# Shaping a minibinder against YbeM

An exposed β-strand poses a double chemical problem: its backbone needs hydrogen-bond partners, while its nonpolar side chains need cover from water. The site on putative protein YbeM from Escherichia coli presents several such strands, flanked by charged residues, and a 69-residue minibinder meets them with two strands, a helix and a tail. All structures and binding effects here come from computation, not experiment.

Target sequence: MMTTILTIHVPSTPGRAWNMLVALQAGNIVARYAKLHLYDAFAIQESRRVDAGNEIAPLLEVEGMKVGLMTCYDLRFPELALAQALQGAEILVLPAAWVRGPLKEHHWSTLLAARALDTTCYMVAAGECGNKNIGQSRIIDPFGVTIAAASEMPALIMAEVTPERVRQVRAQLPVLNNRRFAPPQLL

Starting binder: VIINIELSDDSDDPDAIRIRAHSWDPNEDPEDDPDVDFDEIKRALEPFIEEYGGDGDFRKYLNAGSEDV

Co-folded model of the target and the binder:
């Protein structure tokens, strides 16, 4: 069975939309996530036309592994990844159109590895290409090691992931258990 | 963008999930990509978009044409 993840904009109120992540299985919608953190930065204001989501999506279960849902700018907010990891996520997915700009490729690479490592999750990031976006899709393991990577050009990258790798890393680096702060809460 | 990420059980390792992540240009026609089951996507998305009050070809909802990152 294949689970397919993509993003779309769907109507909210007139002239406004949700930036929606959807998961598909066998022609059916099995998960949805309205982007929590809207891109209001670097002279861009996504919130002019998009409504912010109101909840952390329930984890999606795929072949016995639990998948946390994230979209693009959410990467800059460690609380979302952490909240999902504390709910049992083993894989974090991040479709993104990461817009070009000063040091933006460095931000992308740094944050993806950091999110994987500080949650001890796999991180799967799909980066759109083109004149405006950096591409550079990545698959990163729970120890923060890049196991597949693309350039700025169109490409398909692949890797295999296992719950055993997550368990192995968490046995050596139990950061989720060693925490001294309360779990994050959505405002 | 059309398909960003796929998770499947087609690995030779029965405990593994195969991950595919797409870096592709949103200005390319998604119907021309041989790795995409466009009919399946269309069947799933059209009723979903209608649930939110949308109409017409689902492509206008995929192609927001925005800096929404």
């Amino acid at each position: 069975m294949m689970t397919t993840i993509l993003t779309i904009h769907v109507p909210s109120t007139p002239g406004r939309a949700w930036n929606m992540l959807v998961a598909l299985q066998a022609g059916n919608i099995v998960a949805r996530y309205a982007k929590l953190h809207l891109y209001d930065a670097f002279a861009i204001q996504e919130s002019r036309r998009v409504d912010a989501g109101n909840e952390i999506a329930p984890l999606l279960e795929v072949e016995g592994m639990k998948v946390g849902l994230m979209t693009c700018y959410d990467l800059r907010f460690p609380e979302l990844a952490l909240a999902q990891a504390l709910q049992g996520a083993e894989i974090l997915v991040l479709p993104a159109a990461w817009v070009r700009g000063p040091l933006k490729e460095h931000h992308w690479s740094t944050l993806l590895a950091a999110r994987a490592l500080d949650t001890t999750c796999y991180m799967v990031a799909a980066g759109e290409c083109g004149n405006k976006n950096i591409g550079q899709s990545r698959i990163i393991d729970p120890f923060g090691v890049t196991i597949a990577a693309a350039s700025e050009m169109p490409a398909l990258i692949m890797a295999e992931v296992t719950p055993e790798r997550v368990r192995q890393v968490r046995a050596q680096l139990p950061v989720l258990n060693n925490r001294r702060f309360a779990p994050p809460q959505l405002l | 963008v059309i398909i960003n990420i796929e998770l499947s059980d087609d690995s030779d390792d029965p405990d593994a999930i195969r991950i595919r992540a797409h870096s592709w240009d949103p200005n390319e026609d998604p119907e021309d990509d041989p790795d995409v089951d466009f009919d399946e996507i269309k069947r799933a998305l059209e009723p979903f978009i209608e649930e939110y009050g949308g109409d017409g070809d689902f492509r206008k909802y995929l192609n927001a044409g925005s800096e929404d990152v």

Each variant is compared with its parent, the best design so far. Residues belong to the binder unless assigned to the target.

## I3Q

I3, in the first strand, only grazes target T4, I5 and L6. With I3Q, predicted binding holds. Glutamine hydrogen-bonds to the backbone of target A126 and rests against target E128, but V1 loses its contact there, suggesting an even trade. The parent stays.

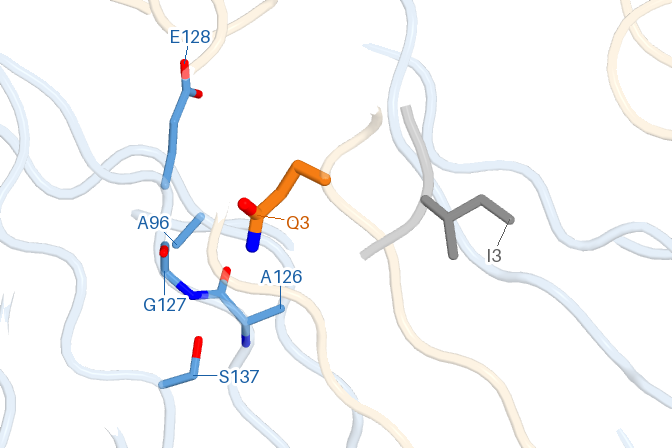
I3Q near target A126 and E128, with the old side chain gray, the new one orange and target residues blue. Only one of the repeated predictions is pictured each time, with dashes for its possible hydrogen bonds; the text counts only contacts that most of the models share.

## V69G

The terminal V69 lies against target C72, A97, W98 and V99. For V69G, binding is expected to stay level with the parent. Glycine only skims this patch, so the valine's packing probably contributes little. The mutation is not kept.

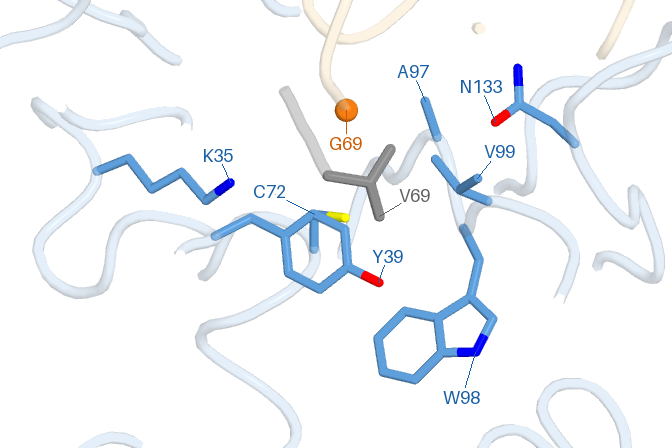
V69G beside target C72, A97, W98 and V99.

## H22R

H22, in the second strand, contacts target L156. Under H22R, the modelled interaction is undisturbed. Arginine leans on the same leucine, apparently serving equally well, and the parent retains histidine.

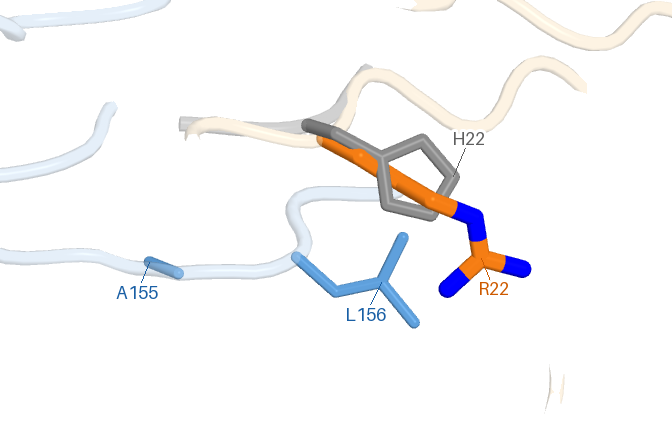
H22R beside target A155 and L156.

## Y52E

On the helix, Y52 covers target V10, W18 and M20 and hydrogen-bonds to target R32. Put simply, Y52E is predicted to make the binder stick less tightly. Of those partners, glutamate keeps only V10. A charged group is likely a poor substitute for a ring on this nonpolar patch, and tyrosine stays.

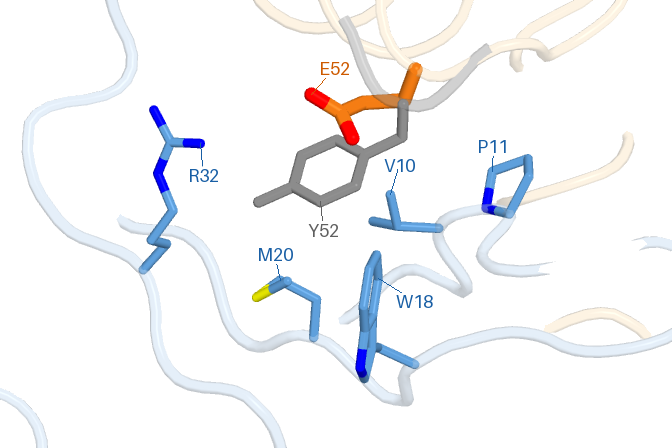
Y52E among target V10, W18, M20 and R32.

## N4Q

N4, in the first strand, makes only glancing contact with target I5 and A126. After N4Q, the model suggests tighter binding. Glutamine lies against target M2, and tail residue N63 gains a hydrogen bond to target T7. The strand also shifts register, with I3 now pairing with target I5, so the benefit may be indirect. This variant becomes the parent.

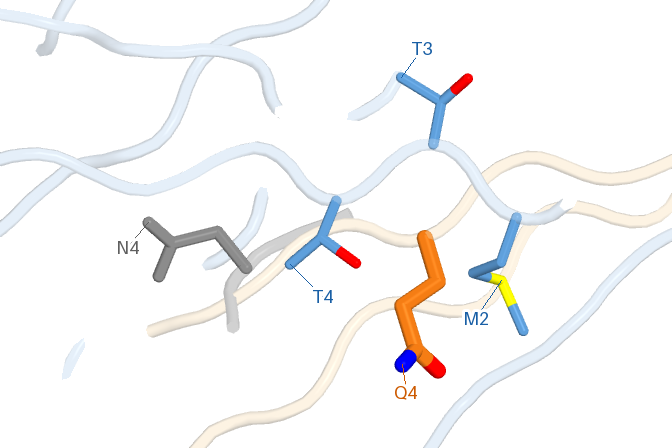
N4Q beside target M2, T3 and T4.

## W24Y

Loop residue W24 shares a backbone hydrogen bond with target C129. The computed consequence of W24Y is that binding holds. Tyrosine keeps that bond and adds one from its backbone to target E128, perhaps offset by N63 losing its side-chain bond to target T7. The parent is unchanged.

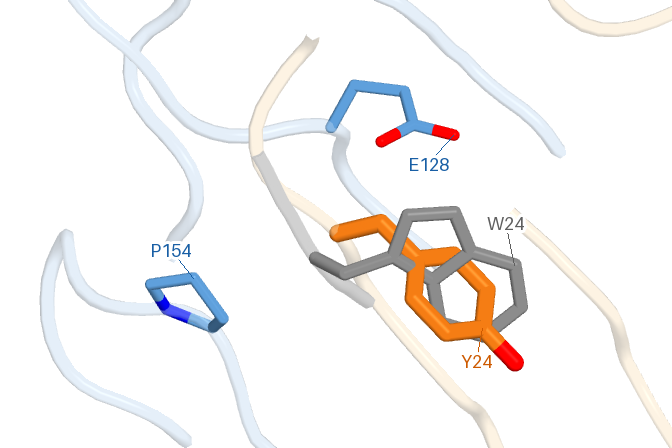
W24Y near target E128 and P154.

## I2M+I3D+D15F+P26H

In the first strand, I2 brushes target T4 through L6, while I3 pairs with target I5 and contacts target V93, V124 and A126. Loop residues D15 and P26 touch target P163 and E128, respectively. With these mutations, binding is expected to decrease.

D3 loses the pairing and nonpolar packing and sits near the like charge of target E128. M2 of the binder has no stable partner, F15 makes only faint contact, and H26 bonds to the backbone of target C129. I3D is a plausible cause, though it is not isolated. None is kept.

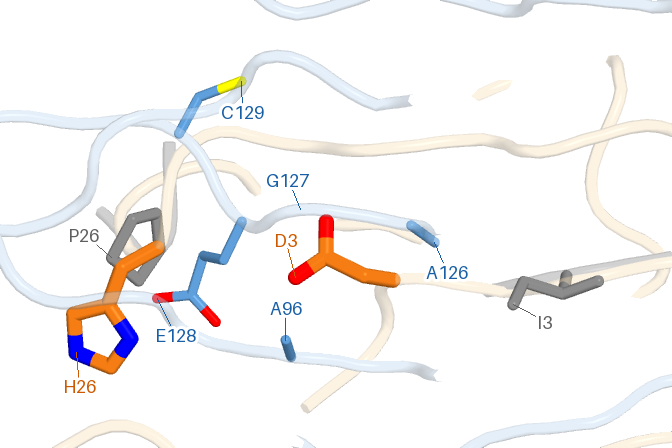
I3D and P26H near target A126, E128 and C129.

## S66R

Tail residue S66 has no lasting target contact. Due to S66R, the predicted interaction is reinforced. Arginine merely brushes target H9, so the contacts do not explain the gain. S66R joins N4Q in the parent.

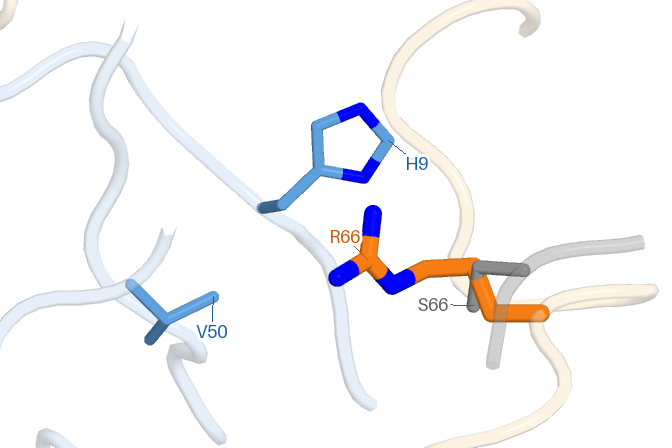
S66R near target H9 and V50.

## Q4E+I5F+I19V+Y52E

Q4 touches target M2, and I5 pairs with target T3 while contacting target V62. I19, in the second strand, nestles among target I91, V124, I139 and V161, and Y52 covers the patch around target W18. Together, these mutations are predicted to loosen the binder's hold.

E4 and F5 add contacts, but V19 loses target I91 and V161, and E52 again retains only target V10. Y52E is unfavorable alone and probably contributes, while the others cannot be judged separately. The parent stays.

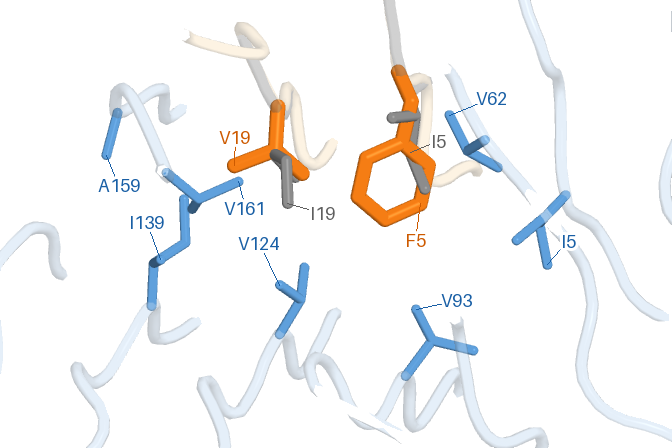
I5F and I19V among target I5, V62, V93, V124 and I139.

## S11D+L62F+N63G+R66A

Loop residue S11 hydrogen-bonds to target E160. In the tail, N63 bonds to target T7, H9 and N19, while L62 and R66 lightly touch the target's L6 to H9 stretch. After these mutations, the modelled binder likely binds more loosely.

F62 and A66 pack more closely, but D11 disengages and G63 gives up the asparagine's hydrogen bonds. The polar losses may outweigh the added packing, and the set is dropped.

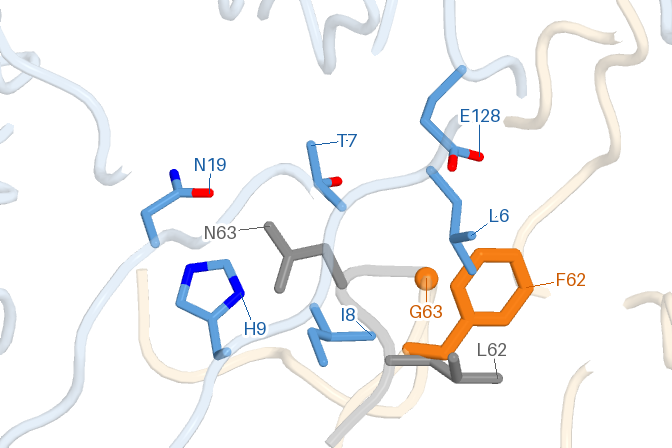
N63G and L62F near target L6, T7, I8, H9 and N19.

## Q4N

Q4 rests against target M2, and Q4N restores the starting residue. Predicted binding worsens. Asparagine still touches target M2 and even hydrogen-bonds to target T4, so local contacts do not account for the loss. Both directions of the swap nevertheless favor glutamine, which stays.

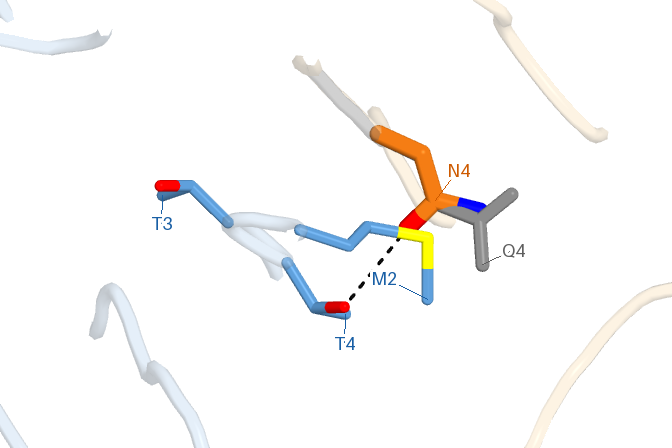
Q4N beside target M2, T3 and T4.

## I5L+A21V+W24Y+E28D

I5 contacts target T3 and V62, and A21, in the second strand, meets target A126 and I157. In the following loop, W24 now only grazes target C129 and P154, and E28 has no stable partner. For this variant, binding is expected to increase over the parent.

Both strand positions keep their backbone pairing, while L5 adds target I5 and V21 adds target I139. Y24 bonds to the backbone of target C129, and D28 brushes target P154. Fuller nonpolar packing is a reasonable explanation, especially as W24Y alone is neutral in an earlier parent, but no single mutation can take the credit. All are carried forward.

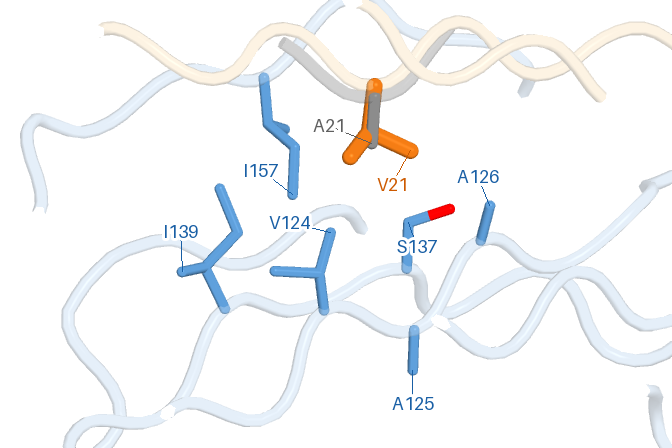
A21V among target A126, I139 and I157.

## I3Y+A44R+L45F+I49W

I3 pairs with target I5 and contacts target V124 and A126. On the helix, A44 fits against target L24 and G27 through I29, L45 meets target I8, and I49 skims target I8 and V10. Due to these mutations, the computed interaction is severely undermined.

The binder shifts position. Y3 and R44 move to target T4, F45 contacts target L6 and I8, and W49 finds no stable partner. The combined bulk probably cannot fit the original arrangement. None is retained.

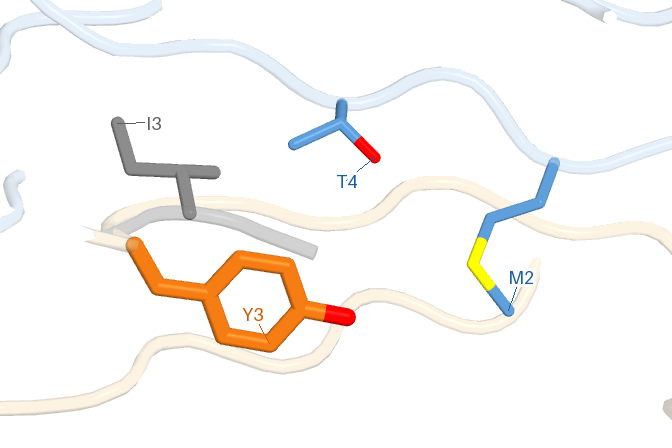
I3Y near target M2 and T4.

## D68S

In this parent, tail residue D68 makes no persistent target contact. Put simply, D68S is predicted to leave the binder sticking about as before. Serine hydrogen-bonds to target H9, but A44 loses its backbone bond to target G27, possibly cancelling the benefit. The parent stays.

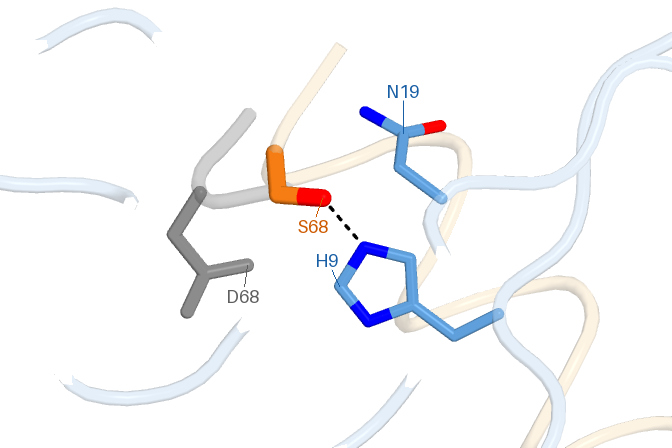
D68S beside target H9 and N19.

## The resulting design and what YbeM asks of it

The best design carries N4Q+I5L+A21V+W24Y+E28D+S66R. It is predicted to bind far better than the start, and its interface is modelled with confidence.

Final binder: VIIQLELSDDSDDPDAIRIRVHSYDPNDDPEDDPDVDFDEIKRALEPFIEEYGGDGDFRKYLNAGREDV

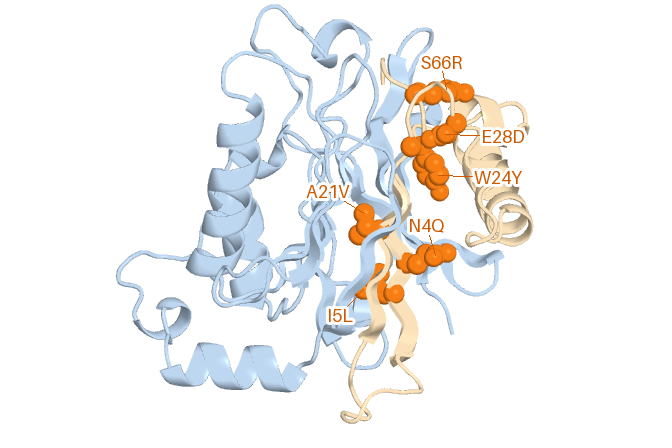
The final complex, with the target pale blue, the binder pale orange and side chains that differ from the start as orange spheres.

The predictions favor a binder that pairs its backbone with the target's strands and covers their nonpolar faces with medium-sized aliphatic side chains, as I3, L5, I17, I19 and V21 do. On the helix, the favored design places small A44 against target G27 and aromatic F48 and Y52 over target V10 and M20. N63 supplies hydrogen bonds from the tail. Glutamine is preferred to asparagine at position 4, and arginine to serine at 66, for reasons the contacts leave open.

The predictions argue against glutamate at position 52. Less directly, since the mutations come in groups, they discourage charge at position 3, bulky residues at 3 and along the helix face, and removal of the hydrogen-bonding side chains at 11 and 63.